A tyrosine sits midway along one helix of the target, an OmpR/PhoB-type domain-containing protein, with acidic residues to one side and basic residues close around it. A 63-residue helical minibinder is modelled against this surface.

Target sequence: MAVVMDETTTSLVFARWTLHGDGRLTGVEADIQLAPKEGHVLRLLLASGGALMTKDRLLELAWPRGEVADESLTRCIYSLRKHLRADKGFIKTIYGKGYRFTCPVRTGDQPRAVAHVCAVCGQASNVQS

Starting binder: SNMTVQDAFDLFEEALDDGASIATLRAVVREIERRARRQGSAALRRLARRLRVFVRWVRRNNQ

A model of the two together, with the target as the first chain:
């Protein structure tokens, strides 16, 4: 089963940055269209909840057809860090293993329908805000 | 001791992650080339060639 979350439509917000569903990365003084693989890799890191994302896992998810040059992930990480400038430390290398995203992340879009409201609160149909 | 392709790539990535200068990155590629010649490794030679291209790309992105 692939990721259930609709990652391509949800904006993700971390500190002063927003990664939009279309791969646009915006900040206070930045408006950058990420290359498709750059956007995908960043979204995977942002969605990881701060967990270690191994190199193998990132390659599997971002390059599902398996056509990967040796330095493809390395190039993406380098570019992402360069785009993030002073915030490049949000992407932390765990030497010999992979990467971890160190900044808290939240959604910036309308909440995706998760479970039914009644499953969450035990009450049917009432709007709970 | 013999350097594997993985060892060489790890060496380069460590330097890149540490923020090494272009000069340092080139020196790492030259060391990989030296090892490729000593070991007779076509795979290491191919990697070094790709990494040299990568370093040129890094240089352009820093200008």
């Amino acid at each position: 089963m692939a990721v259930v979350m609709d990652e391509t439509t949800t904006s993700l917000v971390f500190a002063r940055w927003t990664l939009h569903g279309d791969g646009r990365l915006t900040g206070v003084e930045a408006d950058i269209q990420l290359a498709p693989k750059e956007g995908h890799v960043l979204r995977l890191l942002l969605a990881s909840g701060g967990a270690l994302m191994t190199k193998d896992r990132l390659l599997e998810l971002a390059w599902p057809r398996g056509e990967v040059a040796d330095e493809s992930l390395t190039r993406c990480i380098y570019s992402l860090r360069k785009h993030l400038r002073a915030d490049k430390g949000f992407i932390k290398t765990i030497y010999g293993k992979g990467y971890r995203f160190t900044c808290p992340v939240r959604t910036g879009d309308q909440p995706r329908a998760v479970a039914h409201v009644c499953a969450v609160c035990g009450q049917a149909s009432n709007v709970q805000s | 001791s013999n350097m594997t392709v993985q060892d060489a790539f790890d060496l380069f990535e460590e330097a890149l992650d540490d923020g090494a200068s272009i000069a340092t990155l080139r020196a790492v590629v030259r060391e990989i080339e030296r090892r490729a010649r000593r070991q007779g490794s076509a795979a290491l030679r191919r990697l070094a060639r790709r990494l040299r291209v990568f370093v040129r790309w890094v240089r352009r992105n820093n200008q």

That tyrosine, Tyr78, meets the binder's Leu16, Trp57, Val58 and Asn62. Around it, binder residues Glu13 and Asp17 on helix 1 form salt bridges with target Lys55 and Arg81, while Arg50 on helix 3 pairs with target Glu71. Each mutant is made from the best binder so far, the incumbent, and compared with it. All structures and outcomes here come from computation, not from measurement.

## Mutant 1: N2L

In silico, N2L should not appreciably alter affinity for the target. Position 2 lies in a binder loop, where neither asparagine nor leucine makes lasting contact with the target. The starting binder remains the incumbent.

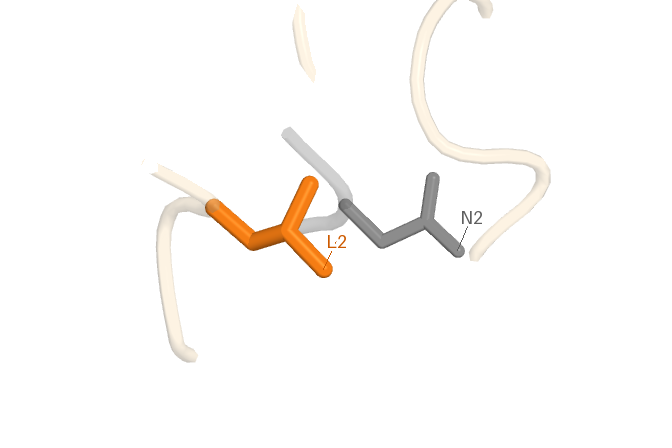
N2L, with the old side chain gray and the new one orange; target residues, blue in other close-ups, are too distant to be drawn. These views use one predicted model apiece and draw its polar contacts as dashes; the description keeps to bonds found in a majority of the models.

## Mutant 2: E14R

The predicted interaction between the target and the E14R variant benefits. Both side chains rest against target Tyr95 from helix 1, so the contacts alone do not explain the gain. Arginine's flat, positive guanidinium group may suit an aromatic ring better than a carboxylate does. E14R is carried forward.

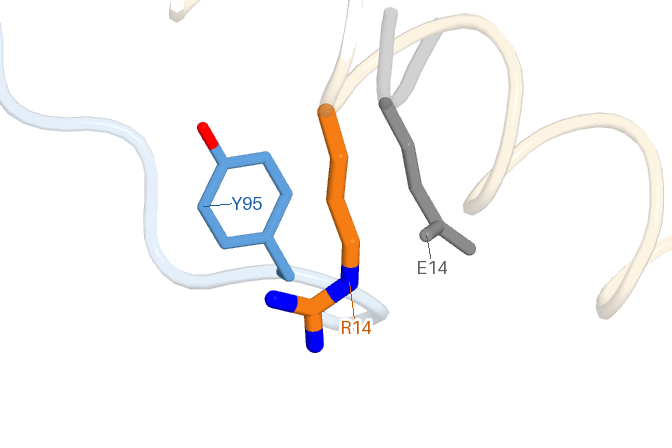
E14R beside target Tyr95.

## Mutant 3: R50V

Following R50V, the binder is expected to bind more weakly. Valine still touches target Glu71 but cannot form arginine's salt bridge with it. That loss probably outweighs gains elsewhere, including a hydrogen bond from binder Asp10 to the backbone of target Gly96. Arg50 stays.

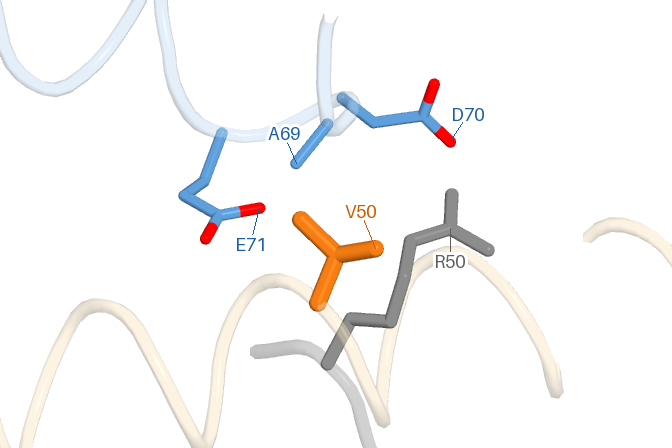
R50V with target Ala69, Asp70 and Glu71.

## Mutant 4: W57Q

In silico, W57Q should lower affinity sharply. The tryptophan on helix 3 lies against target Arg75 and Tyr78, whereas the glutamine mutant cannot be placed reliably on the target. A small polar amide is presumably a poor replacement for the broad indole surface, and the incumbent stands.

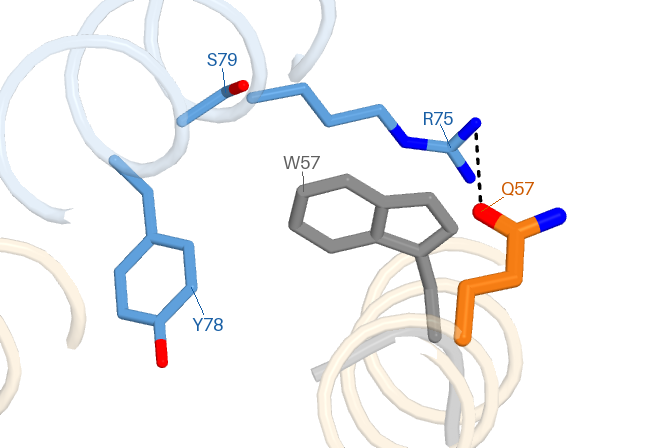
W57Q with target Arg75, Tyr78 and Ser79.

## Mutant 5: F54L

The modelled interaction between the target and the F54L variant benefits greatly. Phenylalanine on helix 3 contacts target Glu71, Thr74 and Arg75; leucine keeps Thr74 and Arg75. Binder Asp10 gains contact with target Tyr95 and a hydrogen bond to the Gly96 backbone, while binder Phe9 leaves Glu71 and Glu13 loses its hydrogen bond to Thr74. The smaller hydrophobic side chain may let both helices settle more favorably. F54L joins E14R in the incumbent.

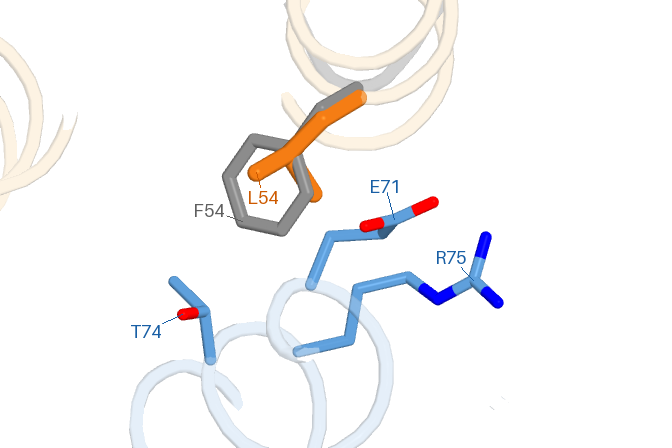
F54L among target Glu71, Thr74 and Arg75.

## Mutant 6: V58L

Following V58L, predicted binding is much weaker. Either residue on helix 3 contacts target Tyr78, and binder Glu13 even regains its hydrogen bond to target Thr74, so the contacts offer no clear cause. Leucine may be too long for the space beside the ring. Val58 is retained.

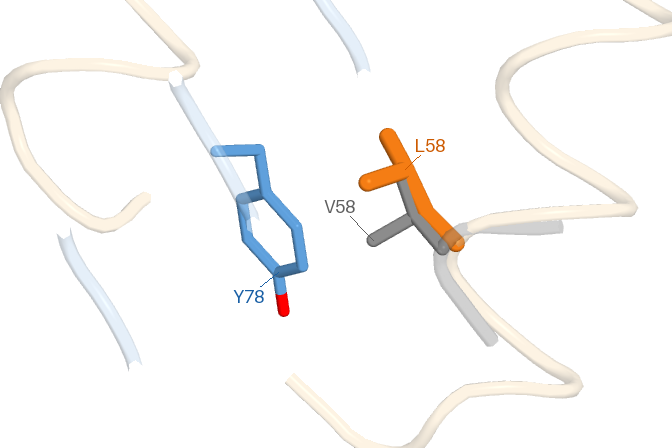
V58L next to target Tyr78.

## Mutant 7: W57A

In silico, W57A should greatly reduce affinity. Alanine still reaches target Arg75 but loses the tryptophan's contact with Tyr78. New contacts elsewhere, including a hydrogen bond from binder Asn62 to target Lys82, do not compensate. As with glutamine, the missing indole is the likely cause, and the mutant is dropped.

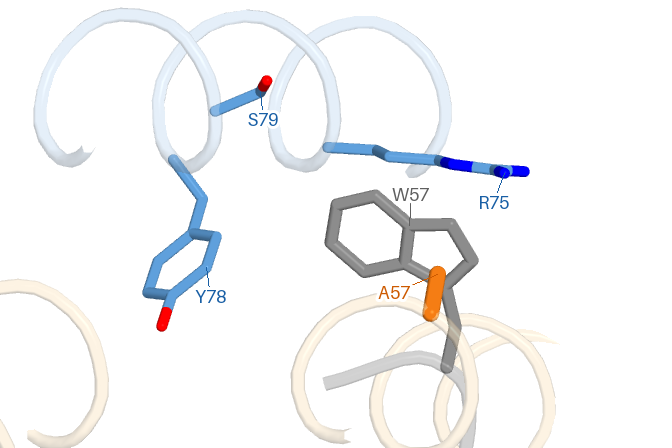
W57A with target Arg75, Tyr78 and Ser79.

## Mutant 8: E13W

The computed interaction between the target and the E13W variant suffers severely. The glutamate on helix 1 forms a salt bridge with target Lys55, hydrogen-bonds to Tyr99 and touches Tyr95. Tryptophan yields no trustworthy model of the complex, plausibly because it puts uncharged bulk where a carboxylate fits. The incumbent is unchanged.

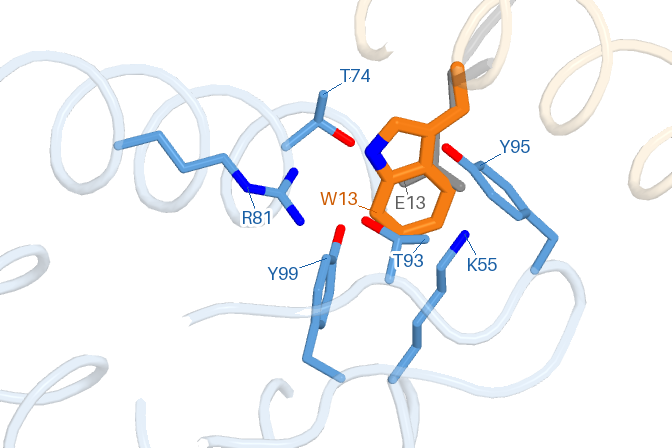
E13W laid onto the incumbent's pose, with target Lys55, Thr74, Arg81, Thr93, Tyr95 and Tyr99.

## Mutant 9: E13F

Following E13F, the binder is predicted to bind far more weakly. Its placement is again uncertain. Phenylalanine can neither pair with target Lys55 nor replace the hydrogen bond to Tyr99, which suggests that nearby tyrosines do not make this a site for an aromatic ring. Glu13 stays.

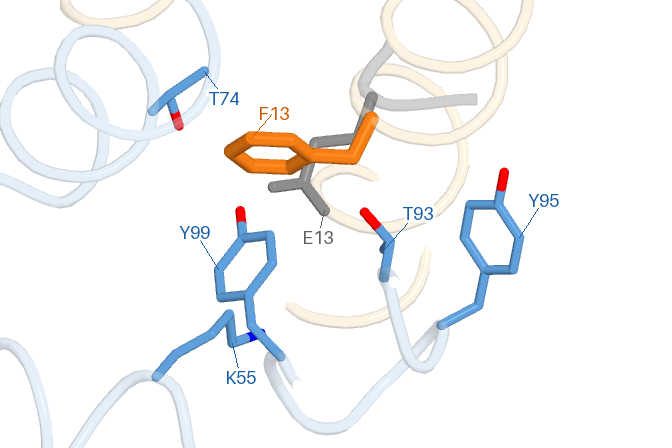
E13F with target Lys55, Thr74, Thr93, Tyr95 and Tyr99.

## Mutant 10: Q6R

In silico, Q6R should lower affinity. Glutamine on helix 1 sits against target Gly96, which arginine only grazes. Binder Asp10 gains a salt bridge with target Lys55 but loses contact with Tyr95, so a looser fit along this target loop may be responsible. Gln6 is kept.

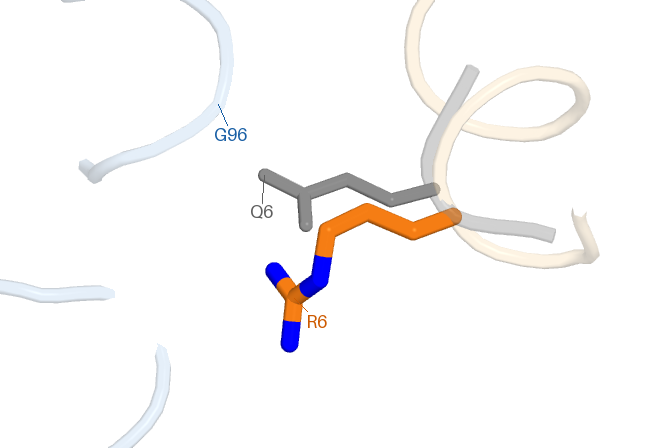
Q6R near target Gly96.

## Mutant 11: D17E

The predicted interaction between the target and the D17E variant suffers greatly. On helix 1, glutamate preserves aspartate's salt bridge with target Arg81 and its hydrogen bonds to Thr93 and Tyr95, while its packing shifts from Tyr95 to Arg81. With the charge unchanged, the extra methylene may force a strained geometry. Asp17 remains.

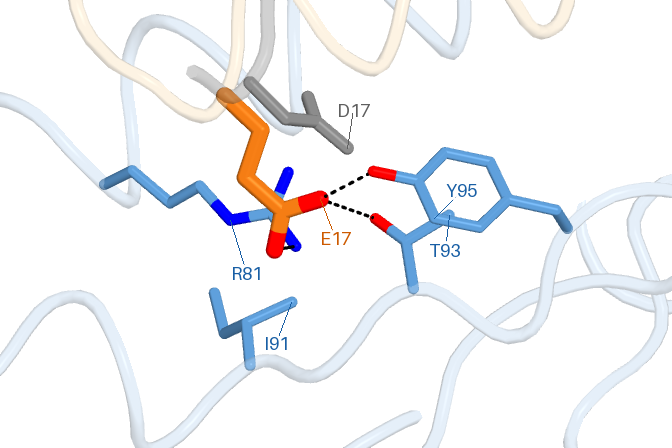
D17E with target Arg81, Ile91, Thr93 and Tyr95.

## Mutant 12: N61E

Following N61E, the binder is expected to bind more strongly. Both residues, near the end of helix 3, make a backbone hydrogen bond with target Lys82, so no new contact accounts for the gain. A negative charge near that lysine may add longer-range attraction. N61E enters the incumbent.

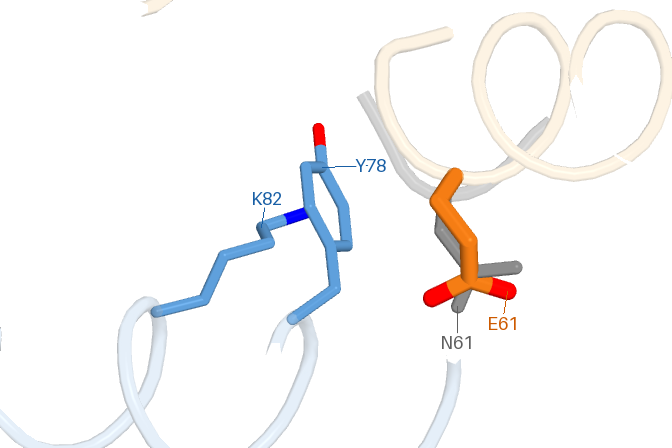
N61E beside target Tyr78 and Lys82.

## Mutant 13: F9I

In silico, F9I should lower affinity substantially. Phenylalanine on helix 1 only brushes target Lys55, Asp70 and Thr74, whereas isoleucine presses against Asp70 and Glu71. Among other shifts, binder Leu54 loses contact with target Thr74. The ring may help position the binder's helices in a way that a branched side chain cannot. The incumbent stands.

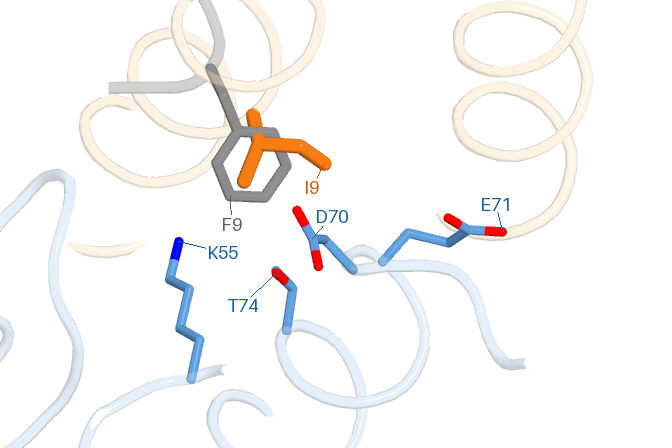
F9I with target Lys55, Asp70, Glu71 and Thr74.

## Mutant 14: W57Y

The modelled interaction between the target and the W57Y variant suffers heavily. Tyrosine keeps the contacts with target Arg75 and Tyr78 and adds a hydrogen bond to Ser79, which leaves the loss unexplained. Together with W57Q and W57A, it suggests that the size and shape of the indole matter, beyond aromatic character. Trp57 is retained.

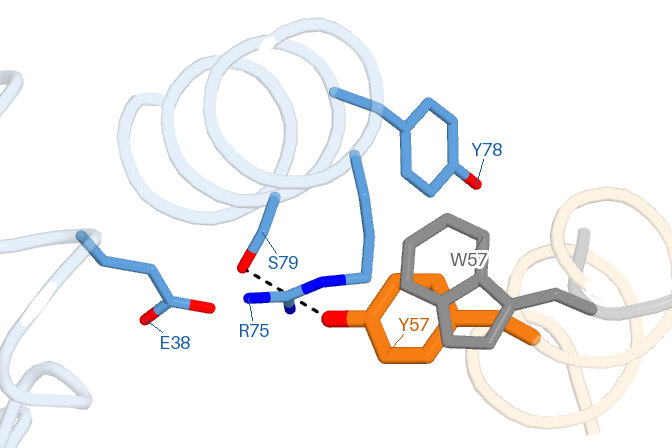
W57Y with target Glu38, Arg75, Tyr78 and Ser79.

## Mutant 15: R50A

Following R50A, computed binding is far weaker. Alanine loses the salt bridge with target Glu71 and scarcely reaches that residue at all. Valine kept its packing there and cost less, although in an earlier incumbent, so both charge and reach probably contribute. The mutant is set aside.

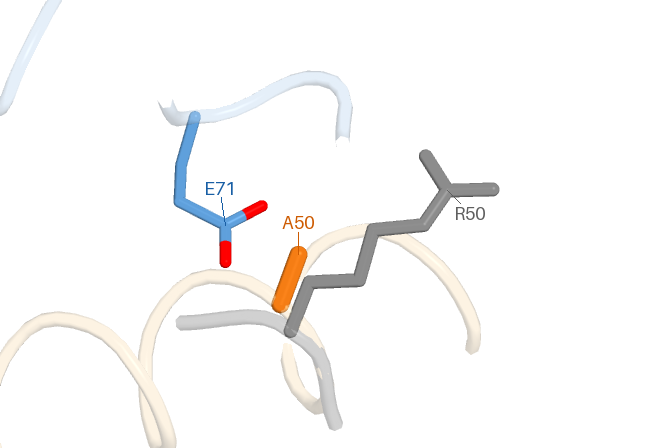
R50A opposite target Glu71.

## Mutant 16: D10A

In silico, D10A should reduce affinity steeply. Alanine on helix 1 still contacts target Tyr95, but it cannot make aspartate's hydrogen bond to the backbone of Gly96. That bond seems to help fasten the helix to the target loop. Asp10 stays.

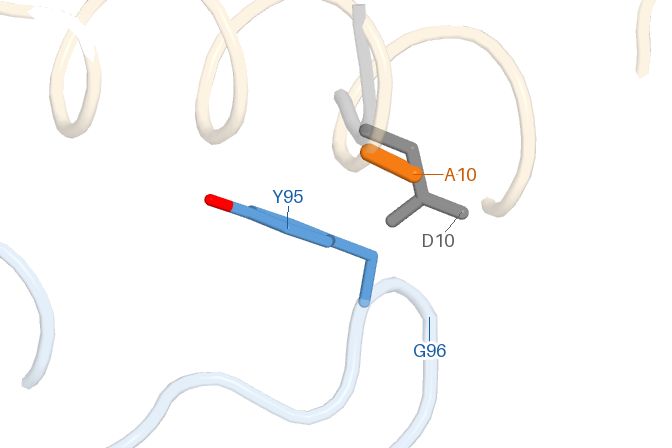
D10A beside target Tyr95 and Gly96.

## Mutant 17: Q39D

The predicted interaction between the target and the Q39D variant benefits. Neither residue on helix 2 makes persistent contact with the target, and binder Leu54 loses its contact with target Thr74, so the interface gives no evident reason. An indirect effect on the binder's charge or fold is possible. Q39D is carried forward.

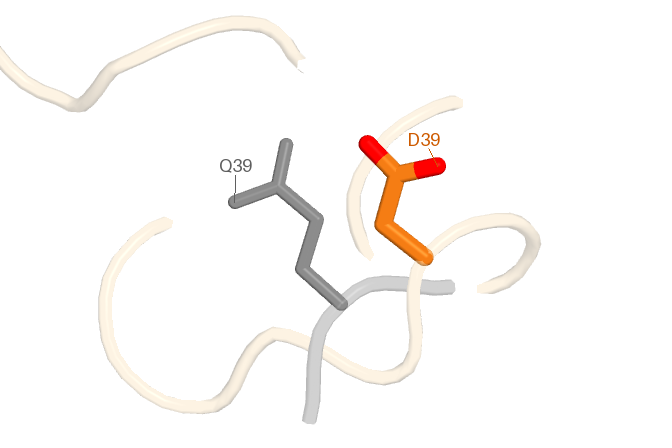
Q39D, with no target residue near enough to be drawn.

## Mutant 18: F9V

Following F9V, the binder is expected to bind much more weakly. Valine settles against target Asp70, where phenylalanine only skimmed Lys55 and Thr74. Meanwhile binder Asp10 loses its hydrogen bond to target Gly96, and binder Glu13 its contact with Tyr95. As with isoleucine, removing the ring appears to disturb other interface residues. Phe9 is kept.

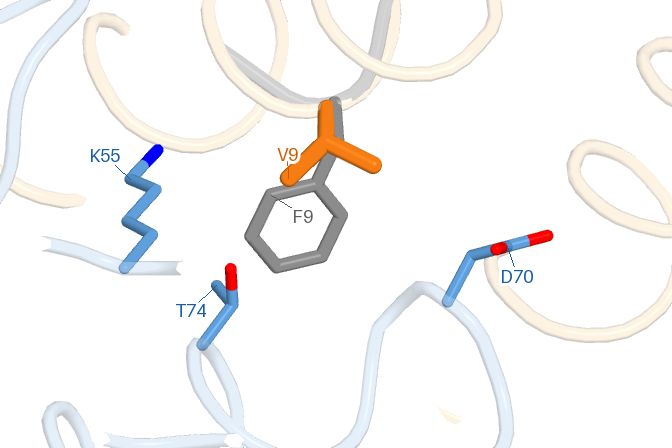
F9V, with the old binder laid onto the new pose beside target Lys55, Asp70 and Thr74.

## Mutant 19: L54A

In silico, L54A should lower affinity greatly. Leucine now lies against target Glu71 and Arg75, while alanine holds no stable contact with the target. Read with F54L, this suggests a size optimum, with phenylalanine too bulky and alanine too short. The incumbent is unchanged.

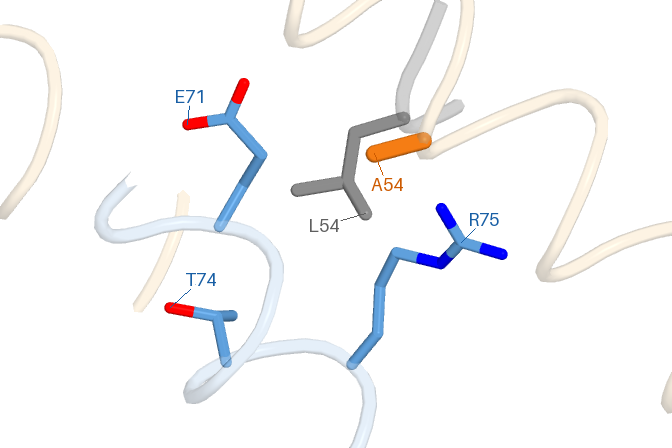
L54A with target Glu71, Thr74 and Arg75.

## What the target favors

The best design is E14R+Q39D+F54L+N61E. Its interface is modelled with confidence, and its predicted binding is far stronger than that of the starting binder.

Final binder: SNMTVQDAFDLFERALDDGASIATLRAVVREIERRARRDGSAALRRLARRLRVLVRWVRRENQ

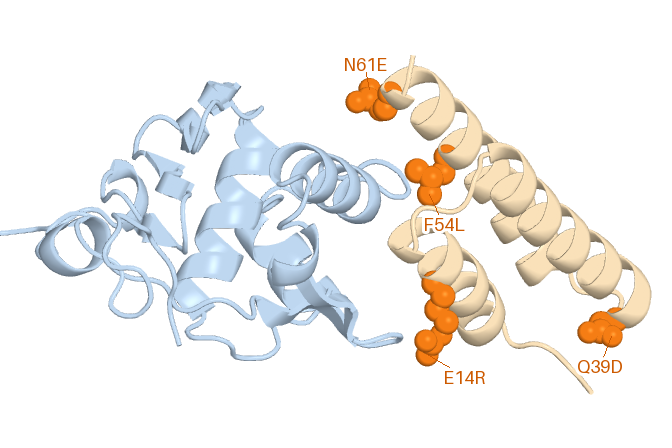
The final complex, with the target pale blue, the binder pale orange and the side chains that differ from the start as orange spheres.

On binder helix 1, the predictions favor precisely placed acids: Asp10 for the backbone of target Gly96, Glu13 for Lys55 and Tyr99, and the short Asp17 for Arg81, Thr93 and Tyr95. Binder Gln6 and Arg14 suit the target's Gly96 and Tyr95, respectively, and Phe9 is preferred despite its slight direct contact.

On helix 3, they favor hydrophobic side chains of particular sizes: Leu54 against target Glu71 and Arg75, Trp57 across Arg75 and Tyr78, and the compact Val58 against Tyr78. Complementary charges flank this patch, with binder Arg50 pairing with target Asp70 and Glu71, and binder Glu61 near Lys82. Away from the interface, Asp39 is favored for reasons that remain unclear.

The predictions argue against aromatic rings at binder position 13, small branched residues at 9, removal of the charged groups at 10 and 50, and shrinking Leu54 or Trp57. They also warn against assuming that a conservative substitution is safe, since D17E, V58L and W57Y all keep their target partners and still fare far worse.